# Substitutions in a nanobody against a bacterial core-binding domain

The target, a bacterial core-binding (CB) domain-containing protein, presented a mixed surface, with hydrophobic side chains on helices and loops interspersed with charged ones. A binder had to cover the greasy parts without burying a charge that lacked a partner. All structures and binding effects described here were computed, and none was measured in a laboratory.

Target sequence: MRAFRSDVLGFDAWCRGRGEQTVPARPEAIAAFLKDRGEKGAAPTWLARRKASLAKLHRLCRLPDPTVDDLVKLTLAALRREKGVAQKQAQP

Starting nanobody: QVQLVESGGGLVQPRGSLRLSCAASGFTDIILIMSWYRQAPGKEREMVSTIYLLSGYTNYSDSVKGRFTISRDNAKNTVYLHMNSLKPEDTAVYYCNAKDFGGSPWGQGTQVTVSS

The predicted pose of the binder on its target:
């Protein structure tokens, strides 16, 4: 429960600075959150846990799960790819 | 666990107004949502209004939009249902429901009767 609560409150704090709703969350807000944290160094496993916690939040609230949206999936996939490229010196 | 106490129900004339209250106590964590439901005789319990306490976002059933307003008093950990333009069809037992991170308790209900 502590990890889930912390993940929800962390996303809530991020949303407050941007005029977004923590719940129901827009897929665009979740994607932007993951991108922002990923660009600031969050590991893919960290990002995946936050996505899972937001999915659980919506399930608890009896709302459709916004994290299944392709925008969220593609954002997370792109962040995983970027971190792999950064470990292997990428070429144009 | 969260305990919910509804109050403010009663007998009211058509086109009248009424304010229901739901006071939450006994919880150890943040309440995520609070909702009003109602159940008329012979009908299933239906959602009336919900407030998402982290964001302040509100939602209403079509049958009450424009007539009912859900609000909260952060200082008292209480939500209200402001019911205006009441109709005989609004006659029901009104229930408060809350969800925190661990559970989803219900109140005992308060009767609203719109006489016509």
């Amino acid at each position: 429960m502590r990890a889930f609560r912390s993940d929800v409150l962390g996303f809530d704090a991020w949303c407050r600075g941007r005029g977004e709703q923590t719940v129901p969350a827009r897929p665009e807000a979740i994607a932007a959150f993951l991108k922002d944290r990923g660009e600031k160094g969050a590991a893919p496993t960290w990002l995946a846990r936050r996505k899972a916690s937001l999915a659980k939040l919506h399930r608890l609230c009896r709302l459709p799960d916004p994290t299944v949206d392709d925008l969220v999936k593609l954002t997370l996939a792109a962040l995983r790819r970027e971190k792999g490229v950064a470990q292997k010196q990428a070429q144009p | 666990q969260v305990q919910l106490v509804e109050s403010g129900g009663g007998l009211v004339q058509p086109r009248g107004s009424l304010r229901l209250s739901c006071a939450a106590s006994g919880f150890t964590d943040i309440i995520l949502i609070m909702s009003w439901y109602r159940q008329a005789p012979g009908k299933e319990r239906e959602m009336v209004s919900t407030i998402y306490l982290l964001s302040g976002y509100t939602n209403y059933s079509d049958s009450v939009k424009g007539r009912f307003t859900i609000s909260r008093d952060n200082a008292k950990n209480t939500v209200y249902l402001h019911m205006n333009s009441l109709k005989p069809e609004d006659t029901a037992v009104y229930y408060c429901n809350a969800k925190d991170f661990g559970g989803s308790p219900w109140g005992q209900g308060t009767q609203v009767t719109v006489s016509s």

Numbering is sequential along each chain and follows no antibody scheme. Every substitution was in the nanobody, and each trial was built on and compared with the running best, initially the starting design.

## Trial 1: D29->Q/Y52->W

D29->Q/Y52->W was predicted to destabilize the complex greatly. In CDR1, D29 had formed a salt bridge with target R5, while Y52 in CDR2 had rested against target V23 and L63. Glutamine removed the charge and tryptophan added bulk, but no reliable binding pose emerged to show which mattered.

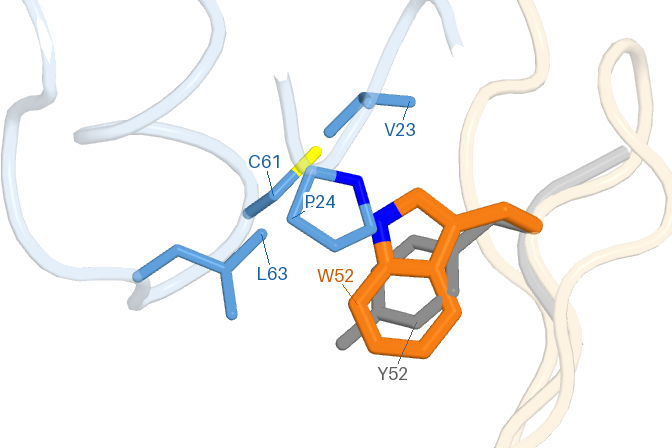
Y52->W overlaid on the earlier pose near target V23, P24, C61 and L63, with the old side chain gray, the new one orange and target residues blue. The close-ups each come from a single predicted structure, whose polar contacts are dashed; the text goes by what most predictions agree on, which may be fewer bonds.

## Trial 2: L54->E/Y57->R

Large destabilization was also predicted for L54->E/Y57->R, both in CDR2. L54 had touched target D12 and T22, its backbone hydrogen-bonding to target R16, and Y57 had covered target Q21 and P24. The new pose was uncertain, though glutamate may have been repelled by D12.

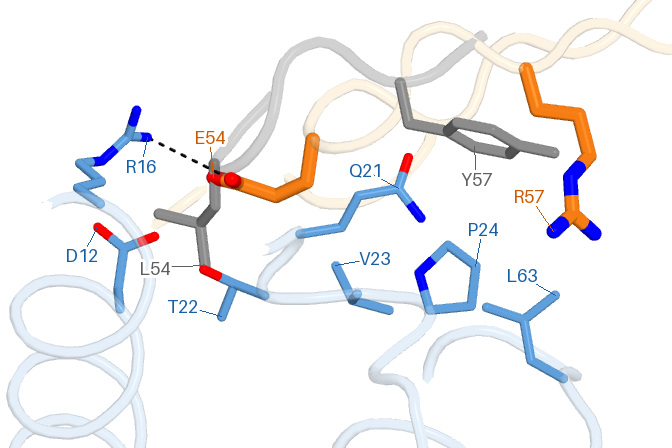
L54->E/Y57->R near target D12, R16, Q21 and P24.

## Trial 3: L54->M/F101->P

L54->M/F101->P was predicted to destabilize the complex severely, leaving its geometry unresolved. F101 in CDR3 had lain against target M1, F4, R5 and V8. Proline lacks that aromatic surface and constrains the backbone, a plausible cost that could not be separated from methionine's effect.

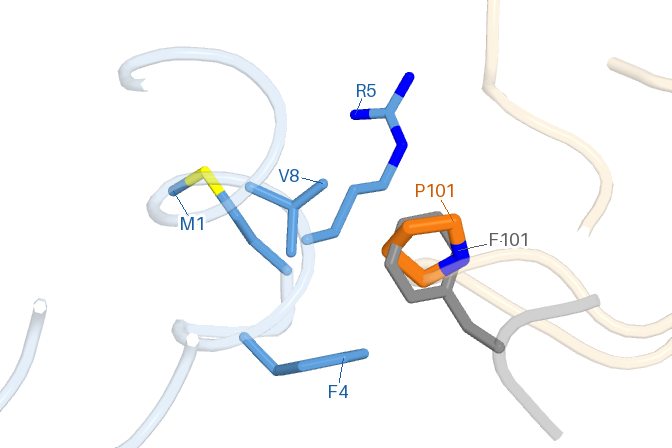
F101->P beside target M1, F4, R5 and V8.

## Trial 4: D29->N/G102->F

With D29->N/G102->F, the predicted complex became less stable. Asparagine gave up the charge that had paired with target R5, while G102 in CDR3 had made no lasting contact. No dependable pose showed whether phenylalanine found one.

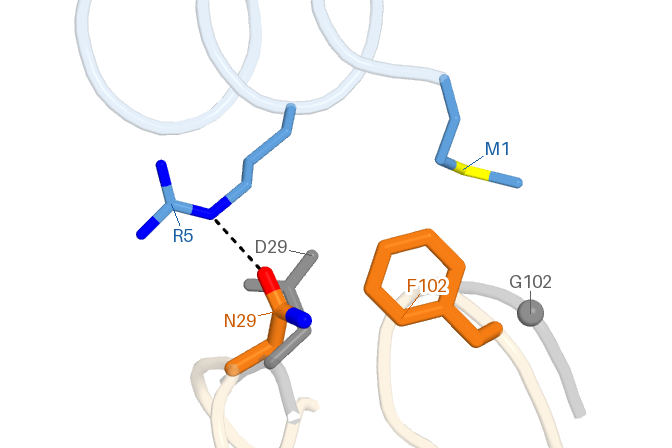
D29->N/G102->F with target M1 and R5.

## Trial 5: K99->W

K99->W alone was predicted to cause a large loss of stability. K99 in CDR3 had leaned on target L60, close to the like charge of target R62. Removing that repulsion was evidently not enough. The pose was unclear, but a rigid ring may have fitted poorly where a flexible chain had lain.

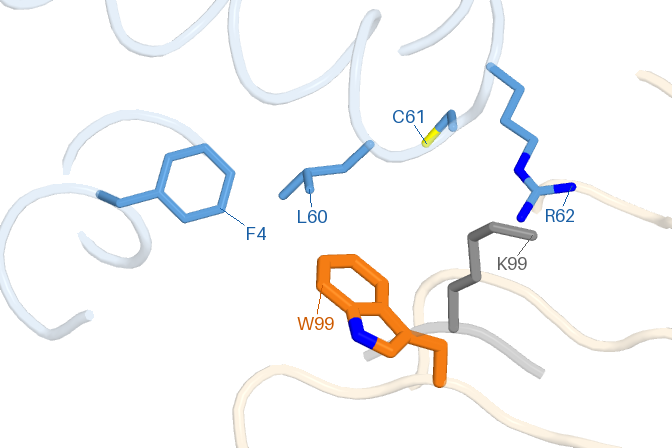
K99->W near target F4, L60, C61 and R62.

## Trial 6: Y52->Q/K99->E

The prediction for Y52->Q/K99->E was strong destabilization, with no trustworthy pose. Glutamate could in principle have attracted target R62, but any gain may have been outweighed by lost packing, from Y52 on target V23 and L63 or from K99 on target L60.

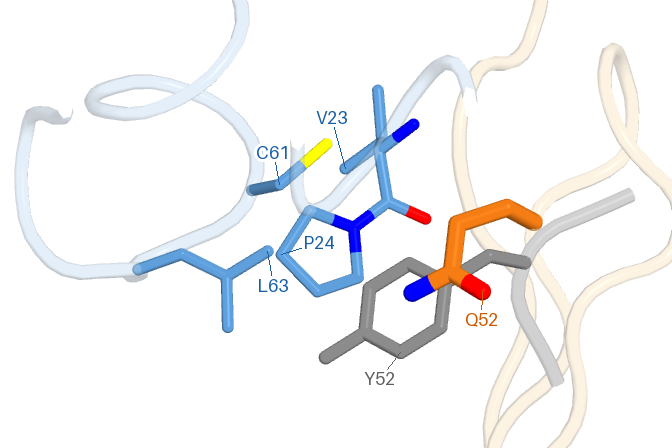
Y52->Q among target V23, P24, C61 and L63.

## Trial 7: L32->I/L54->P/S55->F

L32->I/L54->P/S55->F was predicted to destabilize the complex. L32 in CDR1 had contacted target L57, while S55 in CDR2 had touched target Q21 and hydrogen-bonded to the target's V23 backbone. Phenylalanine removed the hydroxyl and proline could have distorted CDR2, although the uncertain pose confirmed neither explanation.

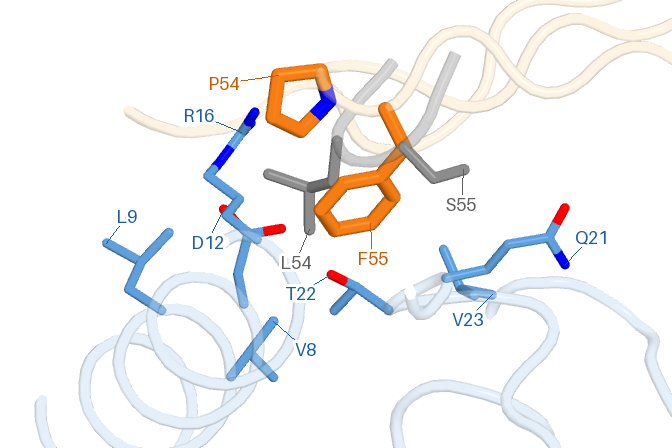
L54->P/S55->F overlaid on the earlier pose near target D12, R16, Q21 and V23.

## Trial 8: Y57->T

On its own, Y57->T was predicted to destabilize the complex sharply. A small, polar side chain replaced the ring covering target Q21 and P24, and no convincing pose remained. Threonine may have offered too little nonpolar surface there.

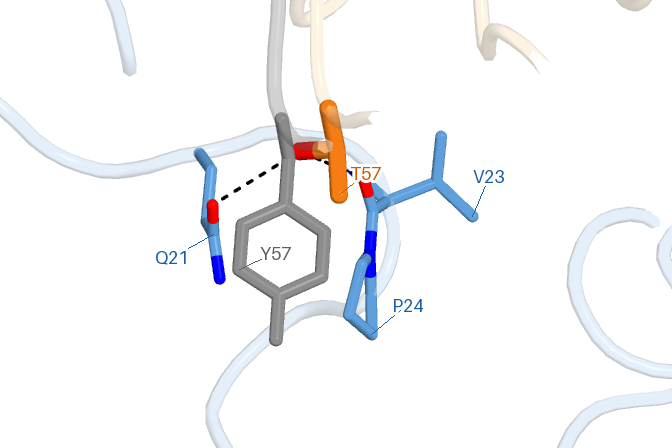
Y57->T beside target Q21, V23 and P24.

## Trial 9: L54->D

L54->D produced a large predicted destabilization. Although the variant could not be placed reliably, the chemistry suggested a cause: leucine's packing was exchanged for a carboxylate beside the target's acidic D12.

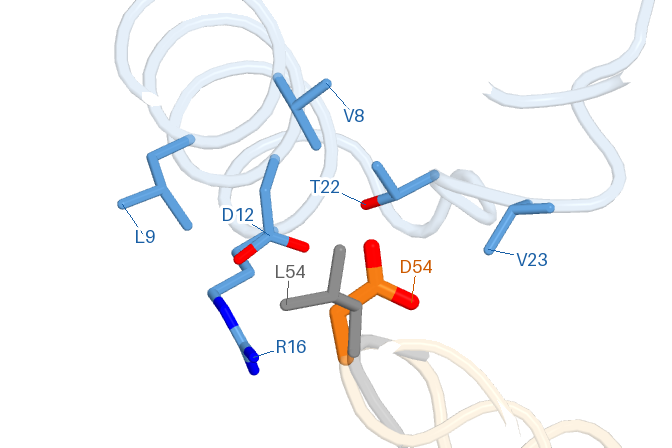
L54->D overlaid on the earlier pose near target D12, R16, T22 and V23.

## Trial 10: Y52->N/Y57->S

Y52->N/Y57->S was predicted to leave the complex far less stable, and its pose was undetermined. The tyrosines had covered target V23, L63, Q21 and P24 between them, and small polar replacements probably left that surface poorly matched.

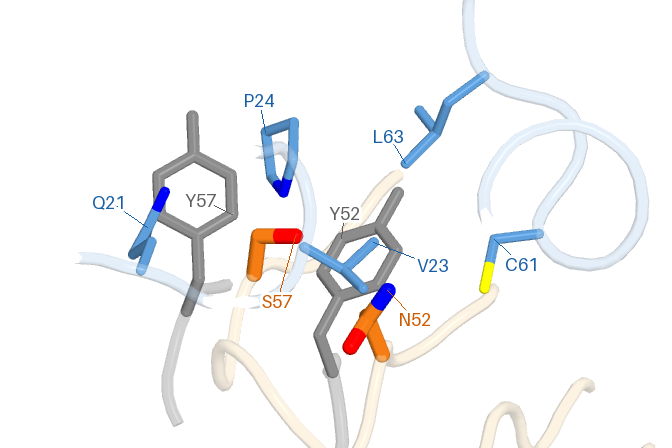
Y52->N/Y57->S near target Q21, V23, P24 and L63.

## Trial 11: Y57->R/G102->F

For Y57->R/G102->F, destabilization was predicted, again without a well-defined pose. Arginine put a charge where tyrosine had met target Q21 and P24. Both substitutions had appeared in earlier unfavorable pairs, but neither was tested alone.

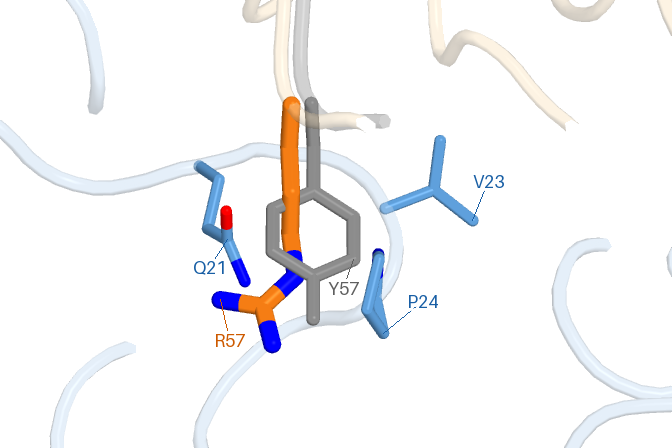
Y57->R beside target Q21, V23 and P24.

## Trial 12: G102->D/S104->D

G102->D/S104->D was predicted to stabilize the complex. Neither CDR3 position had held a persistent contact. Now D104 formed a salt bridge with target R62, D102 grazed target M1, and the nanobody's D29 gained packing against target R5. The salt bridge was the likeliest contributor, though it was not isolated. This pair entered the running best.

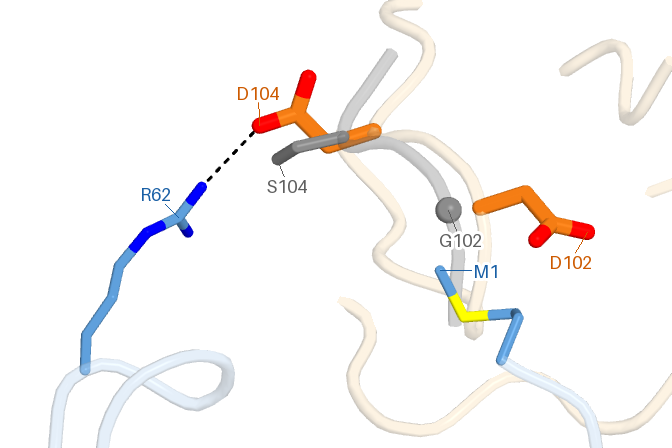
G102->D/S104->D with target M1 and R62.

## Trial 13: Y52->D/L54->F/F101->Y

Y52->D/L54->F/F101->Y was predicted to destabilize the complex heavily. In the running best, Y52 had contacted target V23, C61 and L63; L54, target T22 and V23; and F101, target F4, R5 and V8. Aspartate in a hydrophobic patch seemed a likely liability, but no credible pose remained to check this.

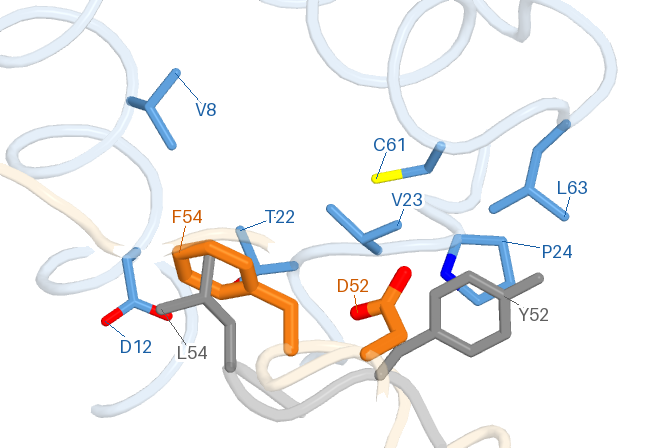
Y52->D/L54->F near target T22, V23, C61 and L63.

## Trial 14: I33->A/Y57->V/K99->R

A large stabilization was predicted for I33->A/Y57->V/K99->R, and all three were carried forward. In CDR1, A33 only brushed target C61, against which isoleucine had packed. V57 kept the contacts with target Q21 and P24. R99 still lay on target L60, but also hydrogen-bonded to its backbone and packed against target R62, despite their like charges.

Valine resembles threonine in shape, so the contrast with trial 8 suggested that nonpolar character mattered more than size at position 57. The accompanying substitutions left that inference, and the source of the gain, unproven.

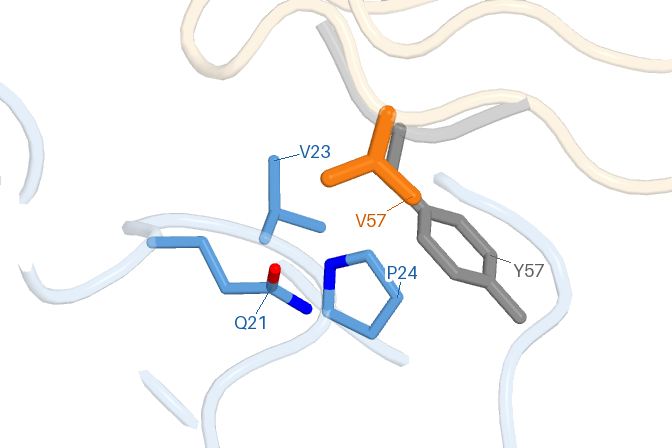
Y57->V beside target Q21, V23 and P24.

## Trial 15: I30->F

I30->F, in CDR1, was predicted to stabilize the complex and joined the running best. Isoleucine had reached only target L9, whereas phenylalanine spanned target F4, R5, V8 and L9. The nanobody's L32 also gained contact with target F4 and L60. Broader hydrophobic coverage apparently outweighed the loss of D29's packing on target R5, S55's on target Q21, and N97's hydrogen bond to target R62.

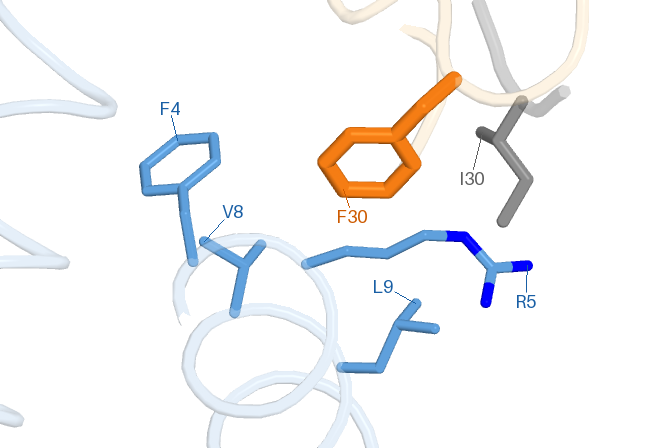
I30->F against target F4, R5, V8 and L9.

## Trial 16: L53->I/G103->S

L53->I/G103->S left predicted stability essentially unchanged and was not kept. Neither position, in CDR2 and CDR3 respectively, touched the target consistently before or after. The nanobody's L32 lost contact with target F4, at no evident net cost.

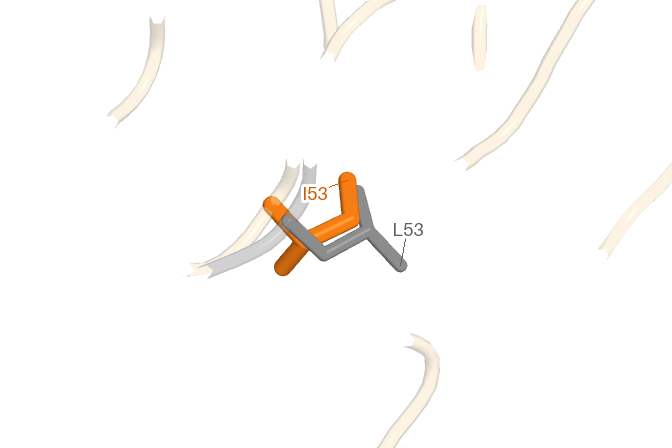
L53->I, with no target residue close enough to draw.

## Trial 17: F30->L/S55->K/F101->N

F30->L/S55->K/F101->N was predicted to destabilize the complex greatly. L30 retained target R5 and V8 but lost F4 and L9. N101 kept target F4 but lost the M1 and K56 contacts that phenylalanine had by then. K55 lay against target R16, its backbone hydrogen-bonding to target D12, T22 and V23.

Elsewhere, L54 gained packing on target V8, D12 and L57 but lost its bond to R16. Framework Y37 lost a hydrogen bond to target R62, and Y52 left target P24. The new contacts apparently could not repay these losses and the removal of both aromatic rings.

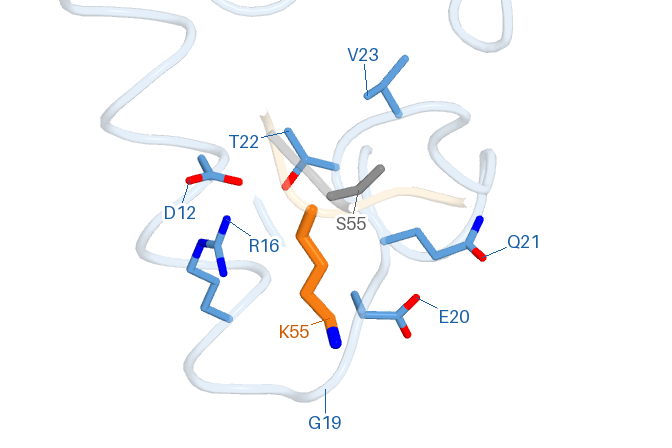
S55->K near target D12, R16, T22 and V23.

## Trial 18: S55->T/D102->E

S55->T/D102->E lowered the predicted stability of the complex and was dropped. T55 preserved the hydrogen bond to the target's V23 backbone and added packing on T22 and V23, while the nanobody's L54 gained contact with target D12. E102 lost only a glancing touch with target M1, so the contacts did not explain the outcome.

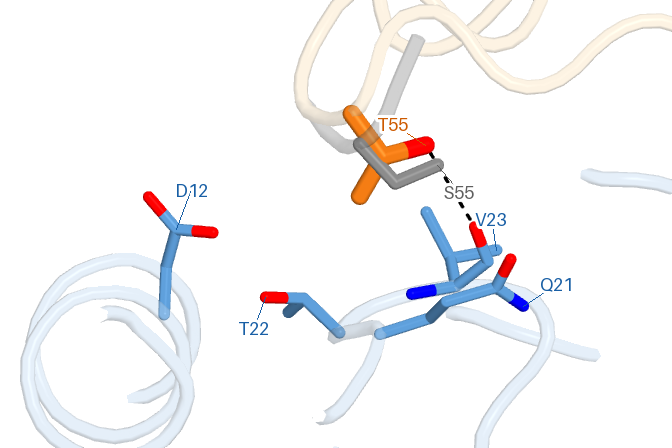
S55->T near target D12, Q21, T22 and V23.

## The final design

The best design overall came from trial 15 and carried I30->F/I33->A/Y57->V/K99->R/G102->D/S104->D. It was predicted to form a far more stable complex than the starting nanobody, with a confidently modelled interface.

Final nanobody: QVQLVESGGGLVQPRGSLRLSCAASGFTDFILAMSWYRQAPGKEREMVSTIYLLSGVTNYSDSVKGRFTISRDNAKNTVYLHMNSLKPEDTAVYYCNARDFDGDPWGQGTQVTVSS

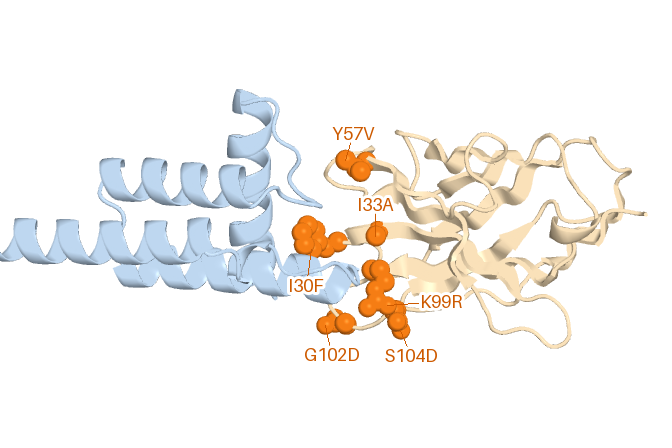
The final complex, with the target pale blue, the nanobody pale orange and side chains that differ from the start as orange spheres.

## What this target wants from a binder

The predictions favored broad hydrophobic coverage of the helices: aromatic rings at nanobody positions 30 and 101, flanking target F4, and leucine at 32 against target L57, L60 and C61. Of the gains, only I30->F was isolated.

In CDR2, they favored tyrosine at 52 over target V23, P24, C61 and L63, and a nonpolar side chain such as valine at 57. Leucine at 54 and serine at 55 held hydrogen bonds to target R16 and the V23 backbone, respectively.

Target R62 was the polar hub, met by aspartate at 104 and tyrosine at 37, with arginine at 99 alongside, bonded to the target's L60 backbone.

The clearest things to avoid, each predicted to be costly alone, were aspartate at 54, threonine at 57 and tryptophan at 99. Combined substitutions also argued, less directly, against polar replacements for Y52 or F101.